# Nanobody mutations against a HIT domain-containing protein

Target, a HIT domain-containing protein from Alphaproteobacteria: MSAQRQAHKFFLDARIEADTINVAKLALCQIRLMNDCRFPWLVLVPQRRDATEIFDLKQEDQSICYQEISLISRMLKQATGCDKINIAAFGNMVPQLHIHIVARNQTDPAWPDSAIGFGTREAYTPDAAAAMVTKIRQVIGTSH

Starting binder, a 112-residue nanobody (VHH): EVQLVESGGGLVQAGGSLRLSCVASGITISGNIMAWYRQPPGNERDWVATILDDDALYADSVKGRFTVSRDNAKNTLYLQMNSLEPEDTATYYCWDFKSNIWGQGTLVTVSS

In silico complex, binder last:
């Protein structure tokens, strides 16, 4: 393999892969469902090698990233009927750039605090995970 | 009761154009996520396009040829199909995300 091909290859961080369920890919971001059934929670991962900060993306990719965050946030709010969308990026444990989009309700167990880091995650059952993934894919398609 | 009624299907030659309509009742389509799907003969339904207000997503196979739009005053979703190919032959369905209601479909046949 040439060094140029190796430099272009994107690899998802193993910890993100372990904590999430694959949903779909958009033009820039991979869309993943956080394996925590307490919150409707998507993780967007810009598919660019060595990106750890938003400014590591080229300017046109930063624009695409915000467009995809906006679209996915609007989809998730309509899909859940939630009170508020939270958007955050944290890289202290997993430095690979990834963006959390979380649907929040005043009745959810963490309100008004962040869902990130709150309590103990509760994994989806396989059937519940499949239903959630199917629901999201109906909006954004199954392949890109 | 939510109902979606597709129309505008028919027989068209390859390279031609067709506009499909989906008239909604029981919902206001403004602000709703809505989509077009198609089912080729003997195959599963395939996603074609999704619209949320002015934003749209398209399947790679139709990108640049198909355009989804809506007329809020008529409560109608449209699919403009240009440069049609025989592979576009299918029954086309509109779908409303919130209600999870499908229309009955409209058949499009593209002949070579």
């Amino acid at each position: 393999m040439s060094a140029q091909r190796q430099a272009h290859k994107f690899f998802l961080d193993a910890r993100i892969e372990a904590d999430t369920i694959n949903v779909a890919k958009l033009a820039l971001c991979q869309i993943r469902l956080m394996n925590d059934c307490r919150f409707p929670w998507l993780v967007l991962v810009p598919q660019r090698r060595d990106a750890t900060e938003i400014f590591d993306l080229k300017q046109e990719d930063q624009s695409i990233c915000y467009q995809e965050i906006s679209l996915i946030s609007r989809m998730l709010k309509q899909a859940t009927g939630c009170d508020k969308i939270n958007i955050a990026a944290f890289g202290n444990m997993v430095p690979q750039l990834h963006i959390h989009i979380v649907a929040r309700n005043q009745t959810d167990p963490a309100w008004p605090d962040s869902a990130i880091g709150f309590g103990t995650r509760e994994a989806y059952t396989p059937d519940a995970a499949a239903a959630m993934v199917t629901k999201i894919r109906q909006v954004i398609g199954t392949s890109h | 009761e939510v109902q979606l009624v597709e129309s505008g299907g028919g027989l068209v030659q390859a390279g031609g154009s067709l506009r499909l309509s989906c008239v909604a009742s029981g919902i206001t389509i403004s602000g709703n996520i809505m989509a077009w799907y198609r089912q080729p003969p003997g195959n599963e339904r395939d996603w074609v396009a999704t619209i949320l207000d002015d934003d749209a997503l398209y399947a790679d196979s139709v990108k640049g040829r198909f355009t989804v739009s809506r007329d809020n005053a008529k409560n109608t979703l449209y699919l403009q199909m240009n440069s049609l190919e025989p592979e576009d032959t299918a029954t086309y369905y509109c779908w409303d995300f919130k209600s999870n209601i499908w229309g009955q479909g409209t058949l499009v046949t593209v002949s070579s």

The site on the target is mostly helical. One stretch presents Leu71, Arg74, Met75, Gln78 and Ala79, and another presents Lys135 and Arg137 through Ile140, followed by Gly141 in a loop. Numbering is sequential along each chain and follows no antibody scheme.

All structures and binding effects here are computed, not measured, and may be mistaken. Each candidate carries mutations in the binder and is compared with the template, the best design up to that point.

## Phe97 to Tyr

Phe97, in CDR3, rests against target Ala79, Lys135 and Val139. It would seem that Tyr leaves predicted affinity far lower. The candidate has no reliable bound structure, but the added hydroxyl may be hard to fit or to hydrogen-bond in these largely nonpolar surroundings.

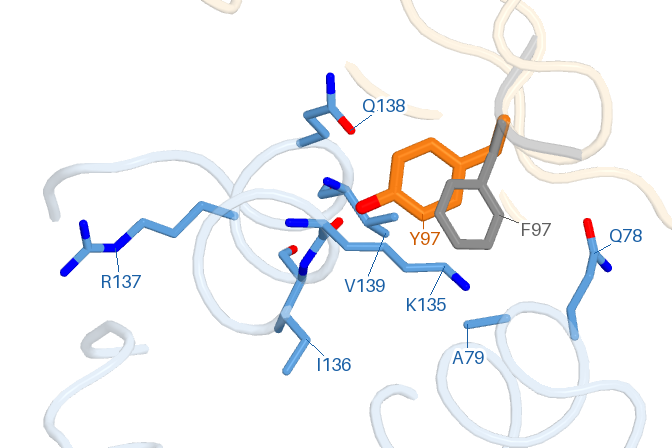
Phe97 to Tyr, overlaid on the template's pose near target Ala79, Lys135 and Val139, with the old side chain gray, the new one orange and target residues blue. Dashes in these pictures mark polar contacts in a single prediction; the description keeps to bonds found in a majority of the models.

## Asn32 to Leu

Asn32, in CDR1, only grazes target Gln78. Compared with the template, the binder carrying Leu shows essentially no change in predicted affinity. Leu is just as peripheral, so its hydrophobic surface probably finds little to bury. The template keeps Asn.

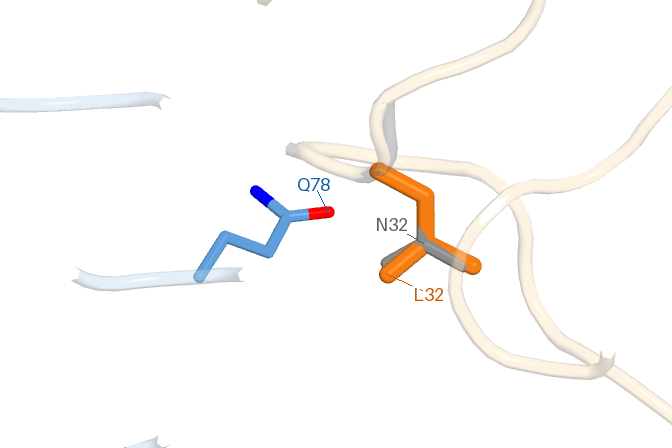
Asn32 to Leu beside target Gln78.

## Ile33 to Ala

Ile33, in CDR1, lies against target Met75, Gln78 and Val139, and its backbone hydrogen-bonds to that Gln78. The Ala variant is predicted to bind far more weakly than the template. No dependable pose emerges. A methyl group is presumably too short to bridge the two helical stretches as Ile does.

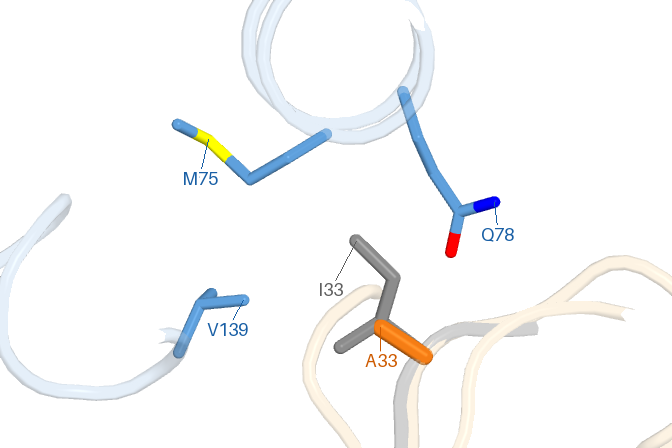
Ile33 to Ala, overlaid on the template's pose near target Met75, Gln78 and Val139.

## Phe97 to Trp

Trp replaces the phenyl ring that meets target Ala79, Lys135 and Val139. This variant loses much of its computed affinity and cannot be placed with confidence. Together with the Tyr result, this suggests that the space suits Phe and has little room for a larger aromatic group.

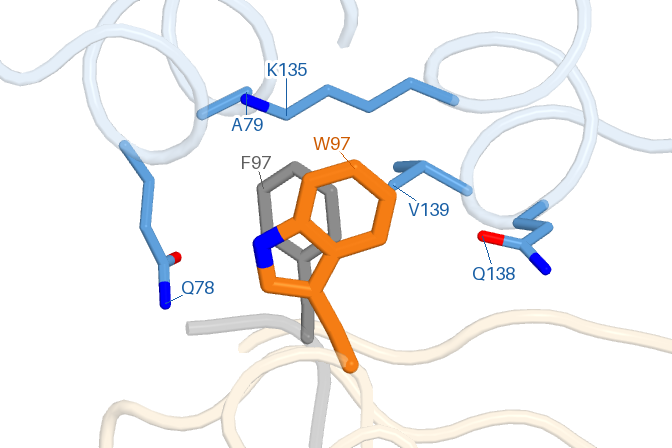
Phe97 to Trp near target Ala79, Lys135 and Val139.

## Ile33 to Ser

Ser puts a small polar group where Ile33 touches target Met75, Gln78 and Val139. The modelled hold on the target becomes far looser, and the pose is uncertain. Like Ala, Ser probably leaves the nonpolar patch uncovered, and its hydroxyl is a poor partner for Met or Val.

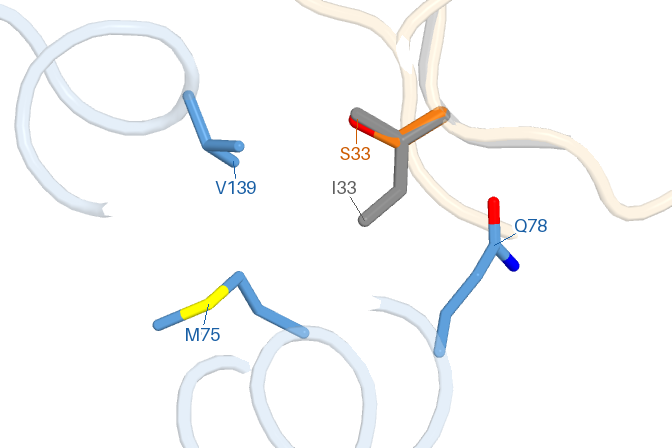
Ile33 to Ser, overlaid on the template's pose near target Met75, Gln78 and Val139.

## Phe97 to Tyr and Lys98 to Glu

Phe97 contacts target Ala79, Lys135 and Val139, while its CDR3 neighbor Lys98 has no lasting contact. The complex bearing both mutations is predicted to be far looser than the template's, with no trustworthy pose. Tyr alone does similar damage, so the charge reversal offers no visible rescue, and its own effect is unknown.

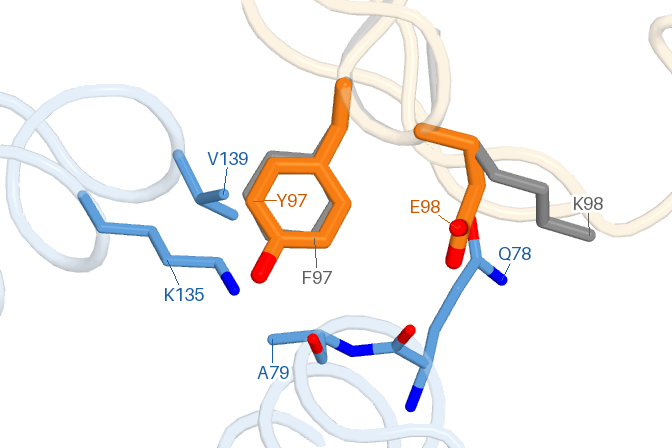
Phe97 to Tyr and Lys98 to Glu, overlaid on the template's pose near target Ala79, Lys135 and Val139.

## Ile33 to Phe and Phe97 to Lys

Both original residues touch target Val139, with Ile33 also reaching target Met75 and Gln78, and Phe97 target Ala79 and Lys135. The pair appears to leave predicted affinity lower.

The binder shifts: Phe33 lies against target Leu71, Met75 and Gln78, and Lys97 retains only target Val139. Framework Tyr37 trades its hydrogen bond to the backbone of target Gln138 for one to Gly141, framework Trp47 leaves target Ile140 for Leu26, and binder Gly31 loses its bond to target Gln78. Extra bulk at 33 or a positive charge near target Lys135 could be responsible, but the two cannot be separated.

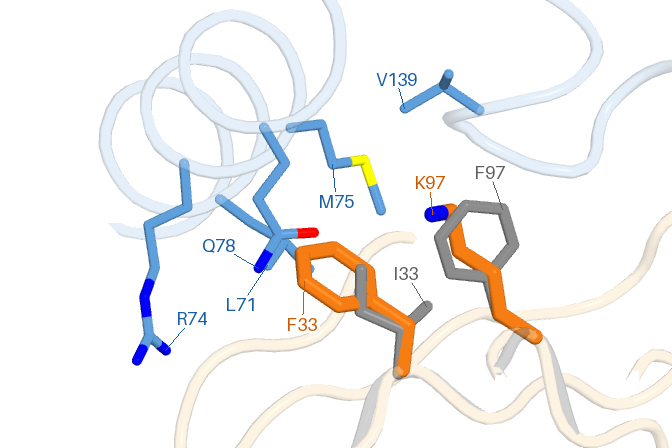
Ile33 to Phe and Phe97 to Lys near target Leu71, Met75, Gln78 and Val139, with the template overlaid on the new pose.

## Leu57 to Tyr

Leu57, in CDR2, nestles against target Leu71 and Ile140. Relative to the template, the Tyr binder shows a large loss of predicted affinity. Its placement is unreliable. A long, rigid ring with a polar tip may fit these aliphatic partners less well than Leu.

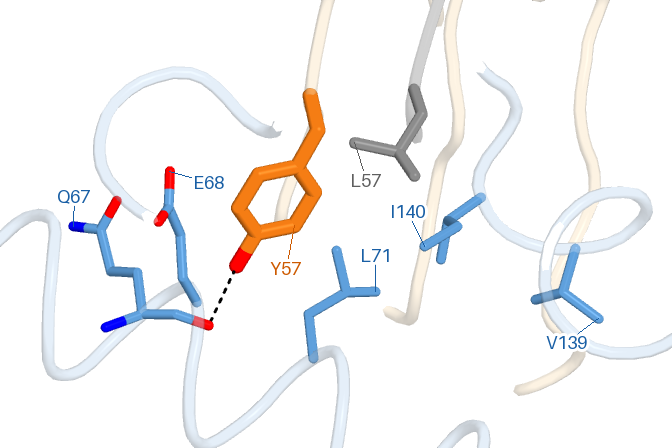
Leu57 to Tyr near target Leu71 and Ile140.

## Asn32 to His

His replaces the Asn that just brushes target Gln78. Binding of this variant is computed to be weaker than the template's, and no convincing pose is found. The contacts do not explain this, especially as Leu is tolerated here.

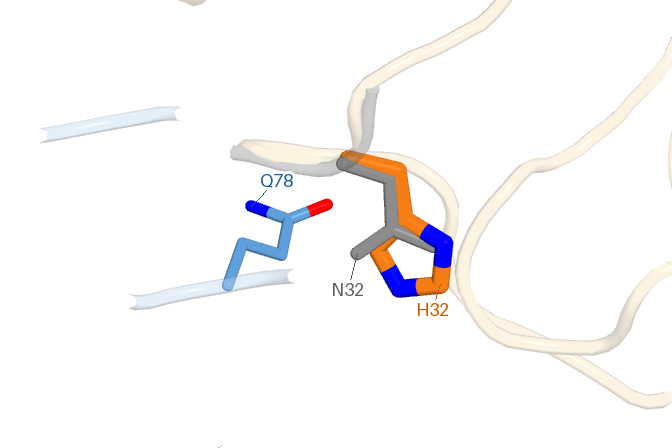
Asn32 to His, overlaid on the template's pose beside target Gln78.

## Leu52 to Ile

Leu52, in CDR2, leans on target Arg74, which forms salt bridges with binder Asp53 and Asp55. The Ile variant gains predicted affinity and becomes the template. Ile52 keeps the contact with target Arg74 and adds target Leu71. Moving the branch closer to the backbone probably fits the helix surface better, with no change in size or polarity.

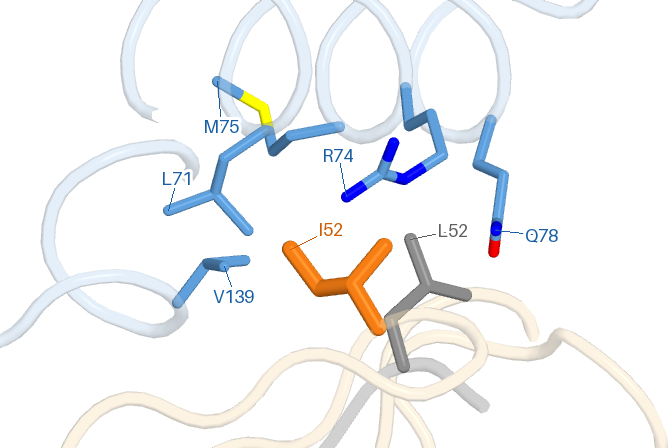
Leu52 to Ile near target Leu71, Arg74 and Met75.

## Ile33 to Val and Leu57 to Arg

Ile33 covers target Met75, Gln78 and Val139, and Leu57 covers target Leu71 and Ile140. With both mutated, the predicted hold is looser.

Val33 keeps the same neighbors but lacks the backbone bond to target Gln78. Arg57 still touches target Leu71, and exchanges packing with target Ile140 for a hydrogen bond to its backbone. Binder Trp47 also loses target Ile140, binder Ile52 moves from target Leu71 to Met75, and binder Asn100 reaches target Lys135. Poorer nonpolar coverage is a plausible cause, though neither mutation is tested alone.

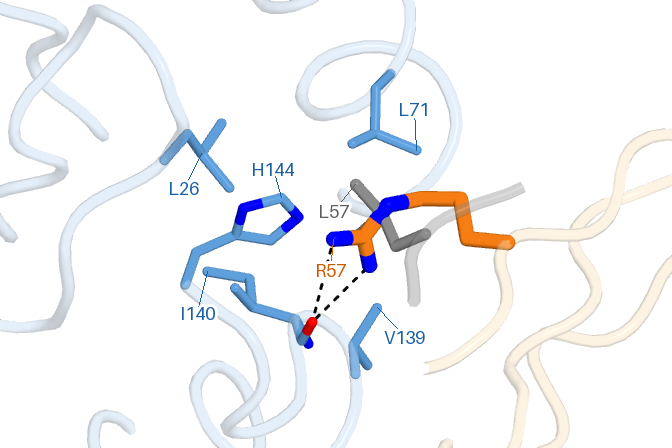
Leu57 to Arg near target Leu71, Val139 and Ile140.

## Gly31 to Ala

Gly31, in CDR1, hydrogen-bonds to target Gln78 through its backbone. The complex with Ala is expected to be about as tight as the template's. The bond persists, as it needs no particular side chain, and the methyl adds no contact. Gly stays.

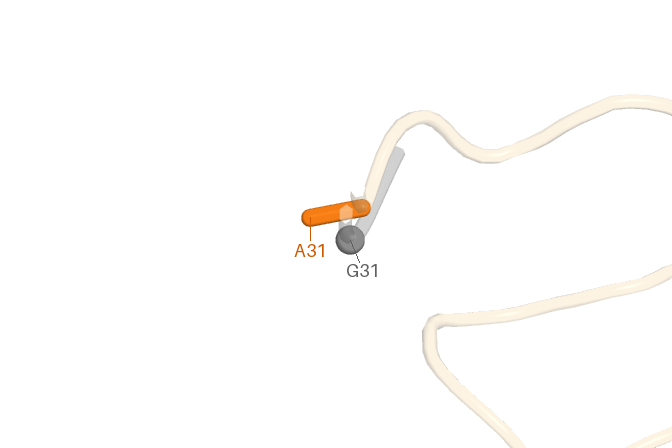
Gly31 to Ala, with no target residue close enough to be drawn.

## Ile33 to Gly

Gly removes the side chain that meets target Met75, Gln78 and Val139. This seems to leave computed affinity far lower, with no well-defined pose. As with Ala and Ser, lost nonpolar bulk is the likely cause, perhaps compounded by a more flexible loop.

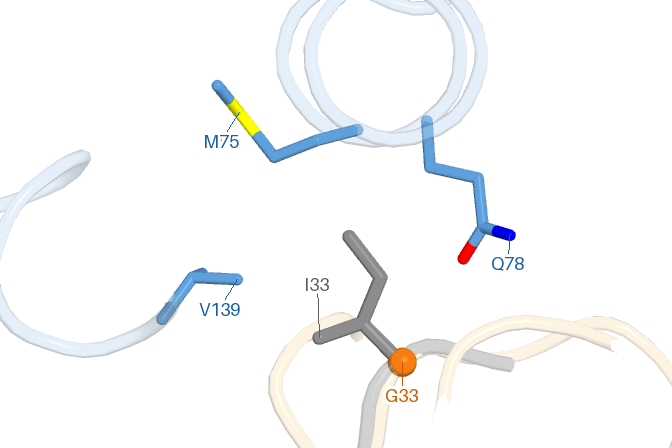
Ile33 to Gly, overlaid on the template's pose near target Met75, Gln78 and Val139.

## Asn32 to Asp and Asn100 to Asp

Asn32 skims target Gln78, and Asn100, in CDR3, has no stable contact. Against the template, the binder carrying both Asp residues shows a gain in predicted affinity, and it becomes the new template.

Asp32 makes no persistent contact, while Asp100 settles against target Lys135. Binder Ile33 adds target Ala79, and binder Ile52 adds target Met75 and Val139, although the backbone bonds from binder Gly31 and Ile33 to target Gln78 disappear. Negative charge may suit the nearby lysine, but no salt bridge is seen, and neither mutation can be credited alone.

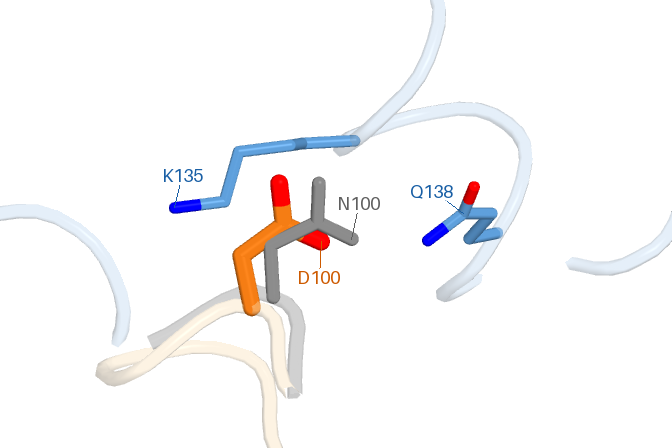
Asn100 to Asp near target Lys135 and Gln138, with the previous template overlaid on the new pose.

## Phe97 to Asp

Phe97 still touches target Ala79, Lys135 and Val139, and its backbone now hydrogen-bonds to that lysine. The Asp variant's predicted binding is far weaker than the template's.

Asp97 forms a salt bridge with target Lys135 but gives up the ring's packing. Binder Ile33 loses target Ala79, while binder Asp53 gains a hydrogen bond to target Gln78. The new polar contacts apparently cannot repay the loss of buried nonpolar surface.

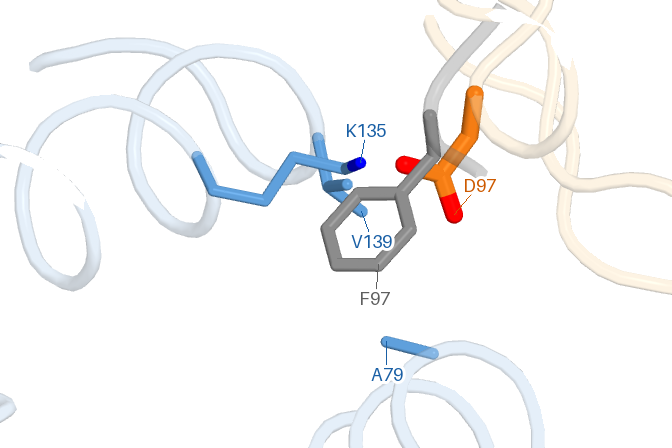
Phe97 to Asp near target Ala79, Lys135 and Val139.

## Ala35 to Gln and Trp95 to Ser

Ala35, in CDR1, hardly reaches target Gln138, while Trp95, in CDR3, lies against target Gln138 and Val139. The double variant loses a great deal of modelled affinity.

Gln35 hydrogen-bonds to the backbone of target Gln138, and Ser95 has no lasting contact. Binder Gly31 and Ile33 regain their bonds to target Gln78, but binder Ile33 loses target Ala79 and binder Ile52 loses target Met75 and Val139. Trading packing for hydrogen bonds again looks costly, though neither mutation is isolated.

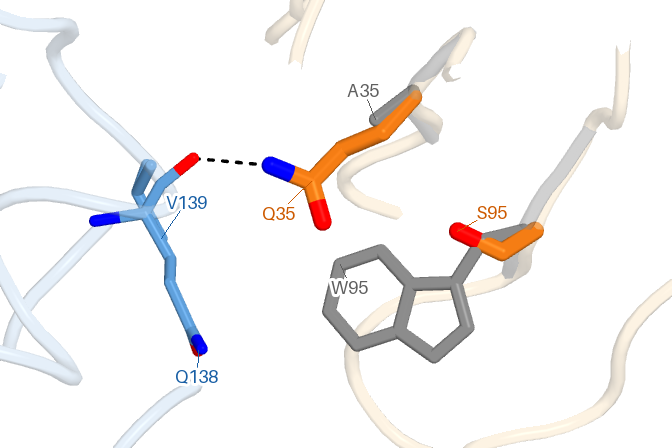
Ala35 to Gln and Trp95 to Ser near target Gln138 and Val139, with the template overlaid on the new pose.

## Gly31 to Asn

In this template, Gly31 makes only glancing contact with target Gln78. With Asn, the predicted hold is about the same. Asn31 is equally marginal, and a new hydrogen bond from binder Asp53 to target Gln78 brings no clear benefit. The position probably lies too far out to matter much, and Gly is retained.

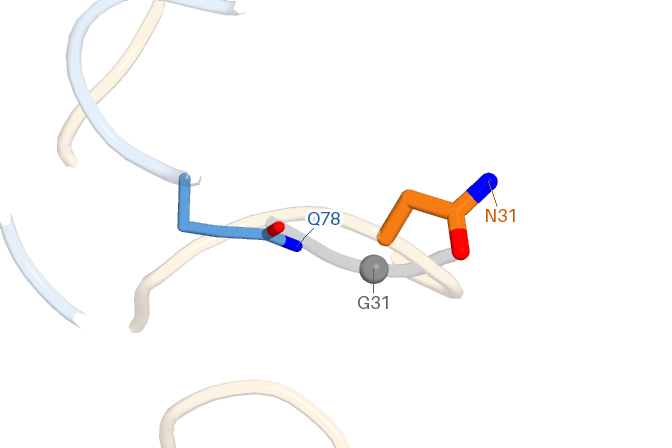
Gly31 to Asn beside target Gln78.

## Thr50 to Leu

Thr50, in CDR2, both touches target Val139 and hydrogen-bonds to its backbone. The complex bearing Leu is predicted to be far looser than the template's, and its geometry is unresolved. Leu lacks the hydroxyl and is larger, so it may both forfeit the bond and crowd the helix end.

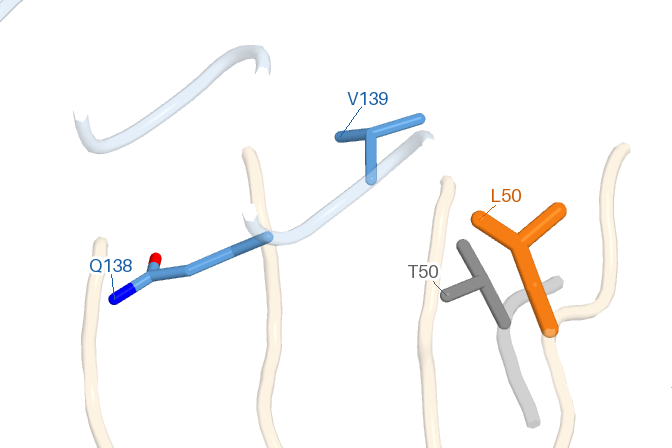
Thr50 to Leu near target Gln138 and Val139.

## The final design

The best design overall carries Asn32 to Asp, Leu52 to Ile and Asn100 to Asp. It is predicted to bind far better than the starting nanobody, with moderate confidence in the modelled interface.

Final sequence: EVQLVESGGGLVQAGGSLRLSCVASGITISGDIMAWYRQPPGNERDWVATIIDDDALYADSVKGRFTVSRDNAKNTLYLQMNSLEPEDTATYYCWDFKSDIWGQGTLVTVSS

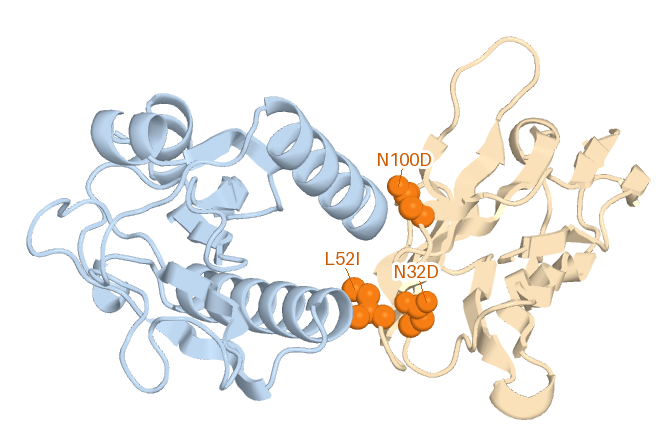
The whole final complex, with the target pale blue, the binder pale orange and the side chains that differ from the start as orange spheres.

## What the target wants from a binder

The predictions favor close nonpolar packing around target Val139 and its neighbors Met75 and Ala79. On the binder, this means Ile33 for branched bulk, Phe97 for a plain aromatic ring, and Ile over Leu at 52. Binder Trp95 covers target Gln138 and Val139, while binder Leu57 and Trp47 cover target Ile140.

Polar contacts frame this core. Binder Thr50 and Tyr37 bond to the target backbone at Val139 and Gln138, and binder Asp53 and Asp55 pair with target Arg74, though of these only Thr50 is probed by mutation. Asp at binder positions 32 and 100 is favored as a pair, and position 31 accepts Ala or Asn without gain.

The predictions argue against small residues at binder position 33, larger rings or charges at 97, Tyr at 57, Leu at 50 and His at 32. They also disfavor giving up core packing for a new hydrogen bond or salt bridge.